Antibody Fv variants against a Methanobrevibacter PRC-barrel protein

Target, a PRC-barrel domain-containing protein from Methanobrevibacter: MDMNDFLDMEVIDKEGQSIGKVDTVEFNEETGTINKIVIKLDKGIFSRAKETITFDQIKNIKDVVLLNIIVDMDK

Starting Fv: VH: QVQLVQSGAEVKKPGASVKVSCKASGYTFDVRQHHWVRQAPGQGLEWMGWIVPVFGNTNYAQKVQGRVTMTADTSTSTAYMDLRSLRSDDTAVYYCARIAYPNALDVWGQGTTVTVSS VL: DIVMTQTPLSLSVTPGQPASISCKSSQSLVQSHGNSYLYWYLQKPGQPPQLLIYEVSNRFSGVPDRFSGSGSGTDFTLKISRVEAEDVGIYYCMQKRRHSATFGQGTKVEIK

Predicted structure:
Amino acid sequence: MDMNDFLDMEVIDKEGQSIGKVDTVEFNEETGTINKIVIKLDKGIFSRAKETITFDQIKNIKDVVLLNIIVDMDK
Amino acid sequence: QVQLVQSGAEVKKPGASVKVSCKASGYTFDVRQHHWVRQAPGQGLEWMGWIVPVFGNTNYAQKVQGRVTMTADTSTSTAYMDLRSLRSDDTAVYYCARIAYPNALDVWGQGTTVTVSS
Amino acid sequence: DIVMTQTPLSLSVTPGQPASISCKSSQSLVQSHGNSYLYWYLQKPGQPPQLLIYEVSNRFSGVPDRFSGSGSGTDFTLKISRVEAEDVGIYYCMQKRRHSATFGQGTKVEIK
Repeated sequence: MDMNDFLDMEVIDKEGQSIGKVDTVEFNEETGTINKIVIKLDKGIFSRAKETITFDQIKNIKDVVLLNIIVDMDK
Repeated sequence: QVQLVQSGAEVKKPGASVKVSCKASGYTFDVRQHHWVRQAPGQGLEWMGWIVPVFGNTNYAQKVQGRVTMTADTSTSTAYMDLRSLRSDDTAVYYCARIAYPNALDVWGQGTTVTVSS
Repeated sequence: DIVMTQTPLSLSVTPGQPASISCKSSQSLVQSHGNSYLYWYLQKPGQPPQLLIYEVSNRFSGVPDRFSGSGSGTDFTLKISRVEAEDVGIYYCMQKRRHSATFGQGTKVEIK
């Protein structure tokens, strides 16, 4: 998977709700591992709301990013 | 390429149970809510509930709570809806559908006709 | 417990003429962040439902631009600027919450 495939990837929380898409990533330069991903939340056409997800909050990454937490879209 | 294919028509007597299957292909099945929606003859759509296959968590509509069990087999990418204690007003076409960005039911199965008659 | 009410329940339209379908919710659908999870589906004769409009006003991929959605709060509208023969079927609005969804009763659109 290259970065173009990963950016804009759908993000789904533990209740199976589509909460948004991958906006950017933060990785550890020493290990080459992903520390955080930043999600642009689905909060309307004009919203710039974002959420930061740490790697331990990700269950797996396939054709979507599946979280092992619930994201409260009302915050 | 994304597809949901459902099991064939069923004829049941009152008091019996029915189990409808919904096989997914062309996407990662286990991560998304899969919904069940039914439609009685000449009537509108009635939401029944959902399951997230990988976690097995569910939520059911109040009207069918206690009579429905939704399950999934991630190894076969198949969702199941089991409706018990059937009544004549359970006669309907039963649809499965998946959730996708932005929280819409974007792909639906072809429907499974269940007829409950004495 | 959100009830979705559609009007009219049936509509007979001359080809090429506009159609308008109202959907009202028993509670405001505006989330704390301003978004409303209100959707429109078309069920053509003998087919499963298909998605037309998501989040009030956005056309799903492949949906012709003669379909438009609008509204806010509790009042929503689907418009077809010029009805074509392929638009025959039953139109449903749907709201989705985190744990549940509710459909309107449906509006049957026919060509006269």

Numbering is sequential along each chain. Antibody residues are labelled heavy or light, and all other numbered residues belong to the target. At the start, the heavy chain covered strand residues including Glu10, Lys59 and Leu66, the light chain reached loops around Lys43 and Asp74, and both met the loop from Asp13 to Ser18. All structures and outcomes here were computed, and none was confirmed by experiment.

The starting Fv served as the first working design. Heavy V54D changed a CDR-H2 valine that only grazed Lys59 and Leu66. With this change, affinity was predicted to stay put. The aspartate formed a salt bridge with Lys59, but light Arg98 lost its bridge to Asp13, which may have offset the gain.

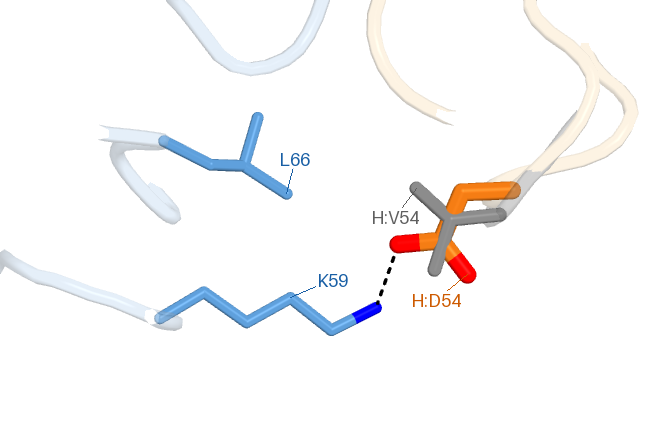
Heavy V54D beside Lys59 and Leu66, with the old side chain gray, the new one orange and target residues blue. Only one of the repeated predictions is pictured each time, with dashes for its possible hydrogen bonds; a bond that most other predictions lack is treated as absent in the text.

Heavy I99E replaced a CDR-H3 isoleucine that brushed Gly16. When it was introduced into the working design, modelled binding was essentially unchanged. The glutamate also only brushed Gly16, so its charge apparently found no partner.

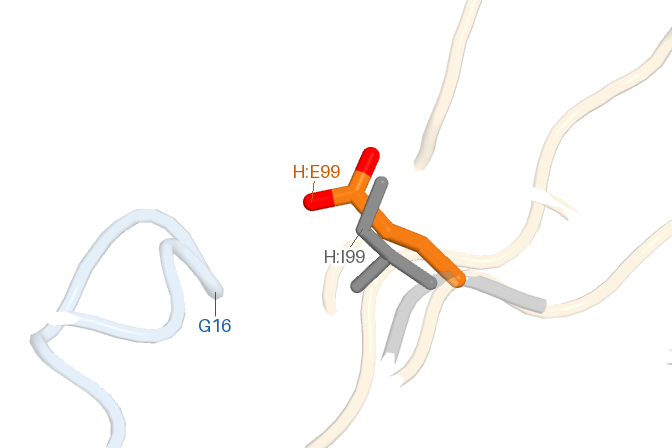
Heavy I99E with target Gly16.

Light H33N changed a CDR-L1 histidine that lay against Lys43 and hydrogen-bonded to its backbone. This mutant was predicted to bind about the same. Asparagine kept the packing but lost the hydrogen bond, which suggested that the bond contributed little.

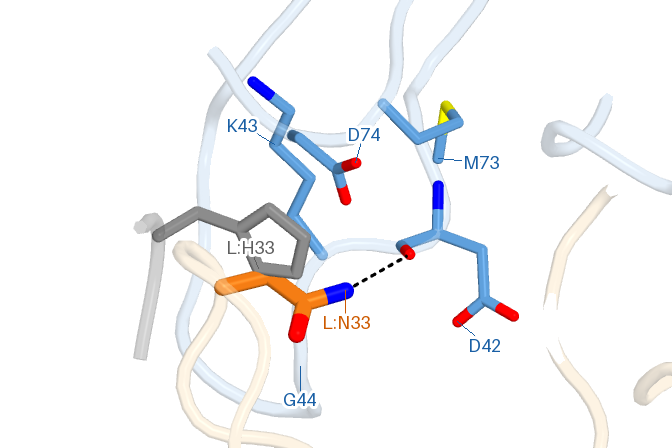
Light H33N near target Asp42, Lys43 and Gly44.

Heavy Q33L replaced a CDR-H1 glutamine that hydrogen-bonded to the Glu15 backbone and rested on Gly16. Checked in silico, it looked like a downgrade. Leucine still met Gly16 but could not make the bond, probably leaving a polar backbone group poorly satisfied. The working design was still the starting Fv.

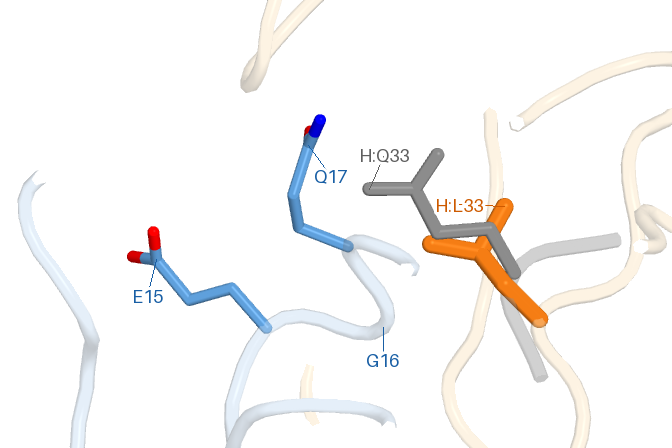
Heavy Q33L with target Glu15, Gly16 and Gln17.

Light H33E put an acid in place of the histidine that touched Lys43 and bonded to its backbone. With it in place, predicted binding rose, and the change was kept. The glutamate packed against Lys43, Ser47 and Ala49 and hydrogen-bonded to Ser47. Wider contact with this loop, and a negative charge near its lysine, may explain why it helped where asparagine had not.

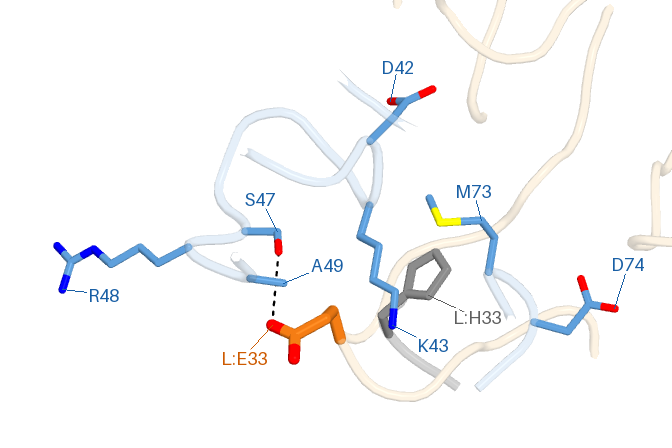
Light H33E with target Lys43, Ser47, Arg48 and Ala49.

Heavy P102K changed a CDR-H3 proline in marginal contact with Asp42. For this change, affinity was expected to hold steady, and proline was retained. The lysine formed a salt bridge with Asp42, while neighbouring heavy Tyr101 lost contacts with Asp42 and Ser18, so the result looked like an even trade.

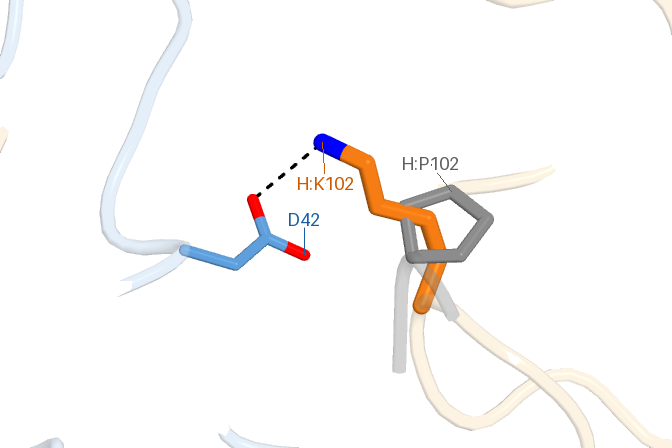
Heavy P102K with target Asp42.

Heavy V31D replaced a CDR-H1 valine that leaned on Leu66. Once it was introduced, computed binding improved, and this mutant became the working design. The aspartate packed against Val64 and Leu66, though it sat near the like-charged Asp63. Elsewhere, heavy Trp50 reached Glu15, and heavy Asn57 and heavy Asn103 bonded to target backbone, while some contacts at Gly16 and Ser18 were lost. The local contacts did not clearly explain the gain.

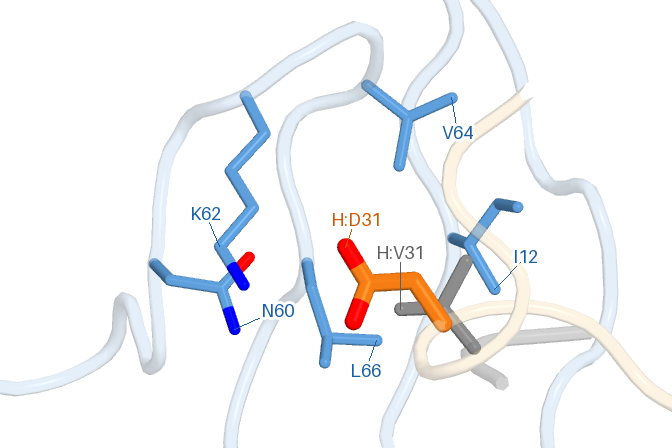
Heavy V31D among target Asn60, Lys62, Val64 and Leu66.

Heavy D30L changed the adjacent aspartate, which formed a salt bridge with Lys62. The prediction for this mutant was weaker binding, and it was dropped. Leucine hardly reached Lys62 and no other contacts changed, so the missing charge pair was the likely cause.

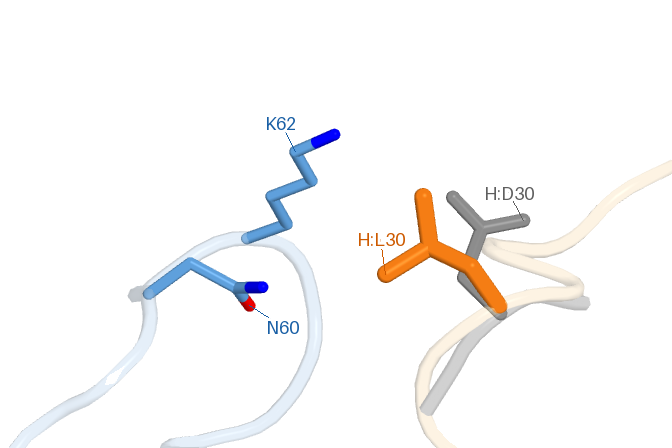
Heavy D30L with target Asn60 and Lys62.

Heavy D30E lengthened the same partner of Lys62 by a methylene group. On computation it looked like an upgrade, and it was carried forward. The glutamate kept the salt bridge, and light His99 gained packing and a hydrogen bond with Glu15. The longer acid may have held Lys62 while letting the Fv settle better elsewhere.

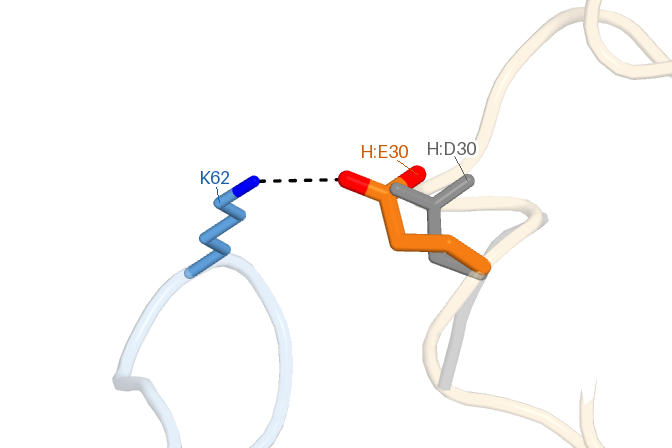
Heavy D30E with target Lys62.

Light V30L enlarged a CDR-L1 valine that had no consistent contact with the target. With leucine there, modelled binding stayed level, and valine was retained. Leucine was also out of reach. Light Ser32 lost its contacts with Met73 and Asp74, apparently at little cost.

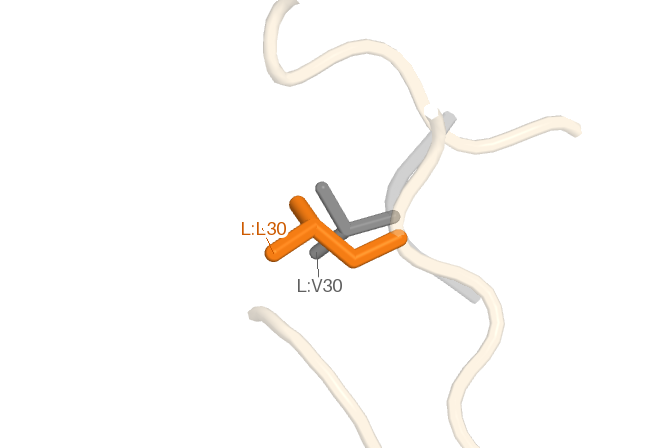
Light V30L, with no target residue near enough to draw.

Heavy Q33Y put an aromatic ring in place of the glutamine that bonded to the Glu15 backbone and touched Gly16. In this case affinity was predicted to decrease sharply, and the mutant was discarded. Tyrosine bonded to the Gly16 backbone instead, heavy Val52 lost Glu15, and light Ser32 lost Met73 and Asp74. Together with the leucine result, this suggested that the position needed glutamine's slim shape and its particular bond to Glu15.

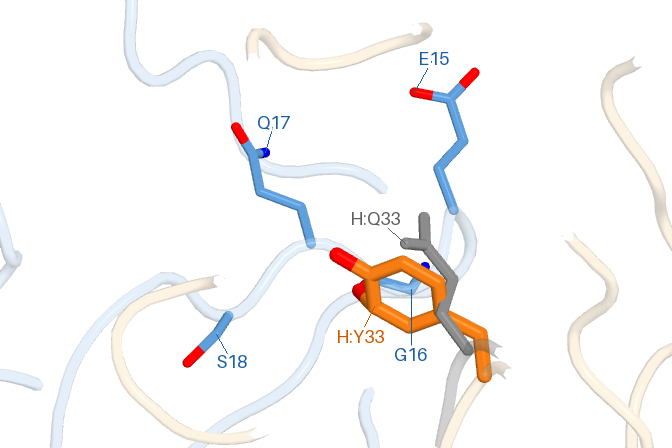
Heavy Q33Y beside target Glu15, Gly16, Gln17 and Ser18.

Light N35K changed a CDR-L1 asparagine that bonded to the backbones of Asp42 and Lys43 and lay against Lys43 and Gly44. Introduced into the working design, it left predicted binding essentially unchanged and was not kept. Lysine added a salt bridge with Asp42, but heavy Tyr101 and light Tyr37 lost their contacts there. As with heavy P102K, a new partner for Asp42 seemed to displace existing ones.

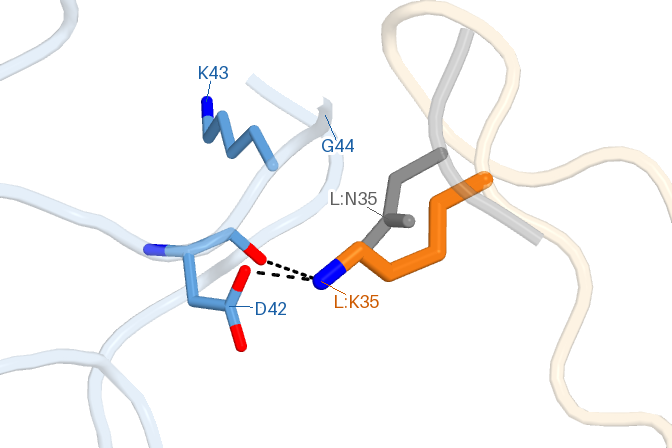
Light N35K with target Asp42, Lys43 and Gly44.

Heavy F55Y added a hydroxyl to the CDR-H2 ring nestled among Lys14, Lys59, Leu66 and Asn68. This mutant was computed to bind about as well, and phenylalanine stayed. Tyrosine preserved the packing and added a hydrogen bond to the Leu67 backbone, which perhaps only repaid the cost of taking the hydroxyl out of water.

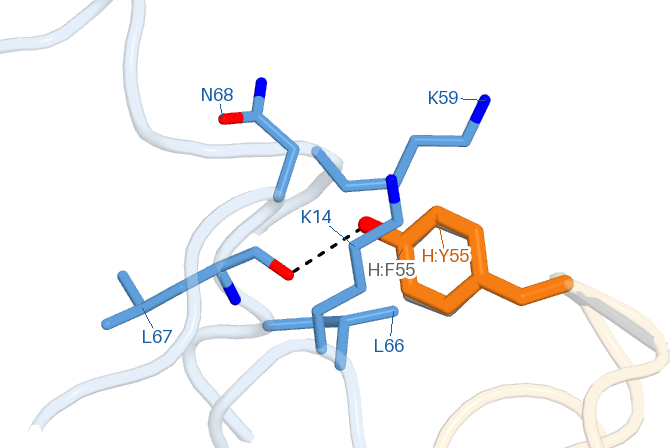
Heavy F55Y among target Lys14, Lys59, Leu66, Leu67 and Asn68.

Light Y37N shortened a CDR-L1 tyrosine that hydrogen-bonded to the Asp42 backbone. In silico it looked like a wash, and it was set aside. Asparagine made no lasting contact, but light Lys96 gained a hydrogen bond to Gln17, possibly in compensation.

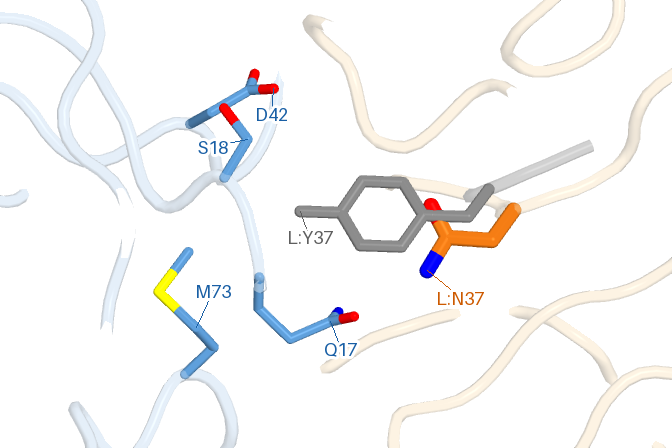
Light Y37N with target Gln17, Ser18, Asp42 and Met73.

Heavy D31V restored the original valine in place of the aspartate, which by now hydrogen-bonded to Asn60 as well as touching Val64 and Leu66. With valine back, predicted binding fell steeply, so aspartate stayed. Valine kept the packing but could not bond to Asn60, and heavy Trp50 lost Glu15. Both directions of the swap favored aspartate, perhaps because it influenced how the heavy chain was seated.

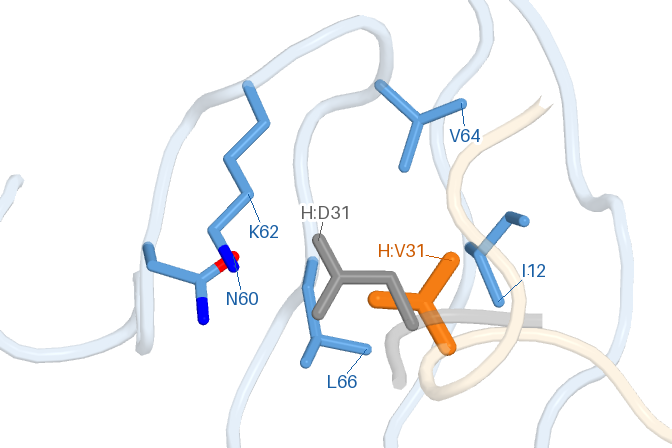
Heavy D31V among target Asn60, Lys62, Val64 and Leu66.

Heavy R32S removed the CDR-H1 arginine that formed a salt bridge with Glu10. Given this change, affinity was expected to decrease, and arginine was retained. Serine did not engage the target, so the loss probably reflected the missing bridge.

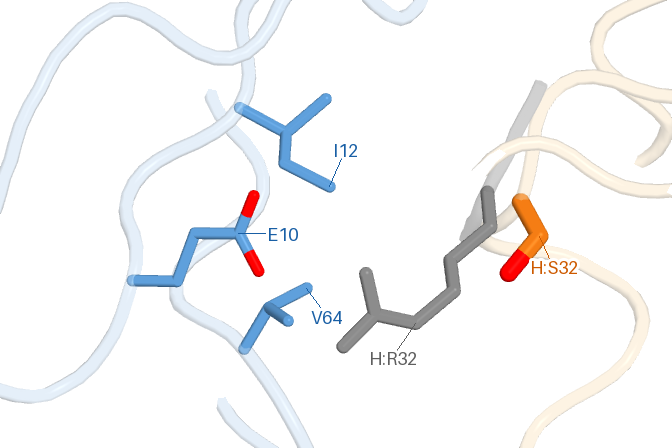
Heavy R32S with target Glu10, Ile12 and Val64.

Light Y37I put a branched hydrophobic residue in place of the tyrosine bonded to the Asp42 backbone. When it was introduced, computed binding hardly moved, and the working design stood. Isoleucine made no stable contact, while light Lys96 and heavy Asn103 picked up Gln17. Both replacements at this position suggested that the tyrosine's bond was dispensable.

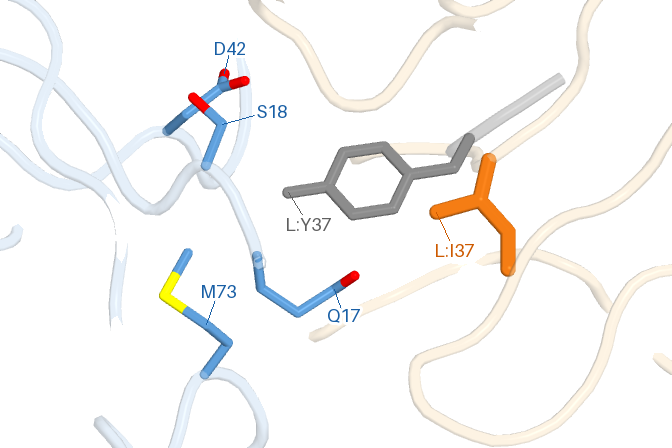
Light Y37I with target Gln17, Ser18, Asp42 and Met73.

The best design carried heavy D30E, heavy V31D and light H33E. It was predicted to bind far better than the start, and its interface was modelled with confidence.

Final Fv: VH: QVQLVQSGAEVKKPGASVKVSCKASGYTFEDRQHHWVRQAPGQGLEWMGWIVPVFGNTNYAQKVQGRVTMTADTSTSTAYMDLRSLRSDDTAVYYCARIAYPNALDVWGQGTTVTVSS VL: DIVMTQTPLSLSVTPGQPASISCKSSQSLVQSEGNSYLYWYLQKPGQPPQLLIYEVSNRFSGVPDRFSGSGSGTDFTLKISRVEAEDVGIYYCMQKRRHSATFGQGTKVEIK

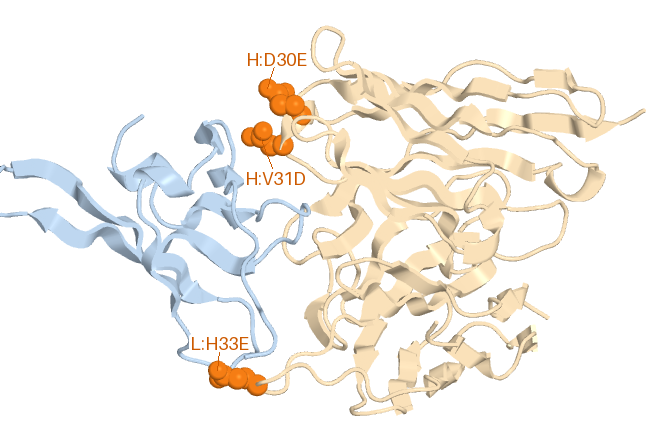
The final complex, with the target pale blue, the Fv pale orange and the side chains that differ from the start as orange spheres.

Against this target, the predictions favored a polar, charge-matched CDR-H1. Heavy position 30 did best with an acid facing Lys62, glutamate more than aspartate. Heavy 31 preferred aspartate beside Asn60, heavy 32 arginine for Glu10, and heavy 33 glutamine for the Glu15 backbone. At light 33, glutamate reaching Lys43 and Ser47 outranked histidine, whereas asparagine only matched it. Around these positions, either phenylalanine or tyrosine at heavy 55 covered the Leu66 patch. Heavy Tyr101 and light Arg98 also made broad contacts, though neither was varied.

The predictions argued against leucine at heavy 30, valine at heavy 31, a short neutral residue at heavy 32, and hydrophobic or bulky residues at heavy 33. They were indifferent to the changes tried at light 30, light 37 and heavy 99. They also gave no reward for extra salt bridges to Lys59 or Asp42, each of which came with the loss of other contacts.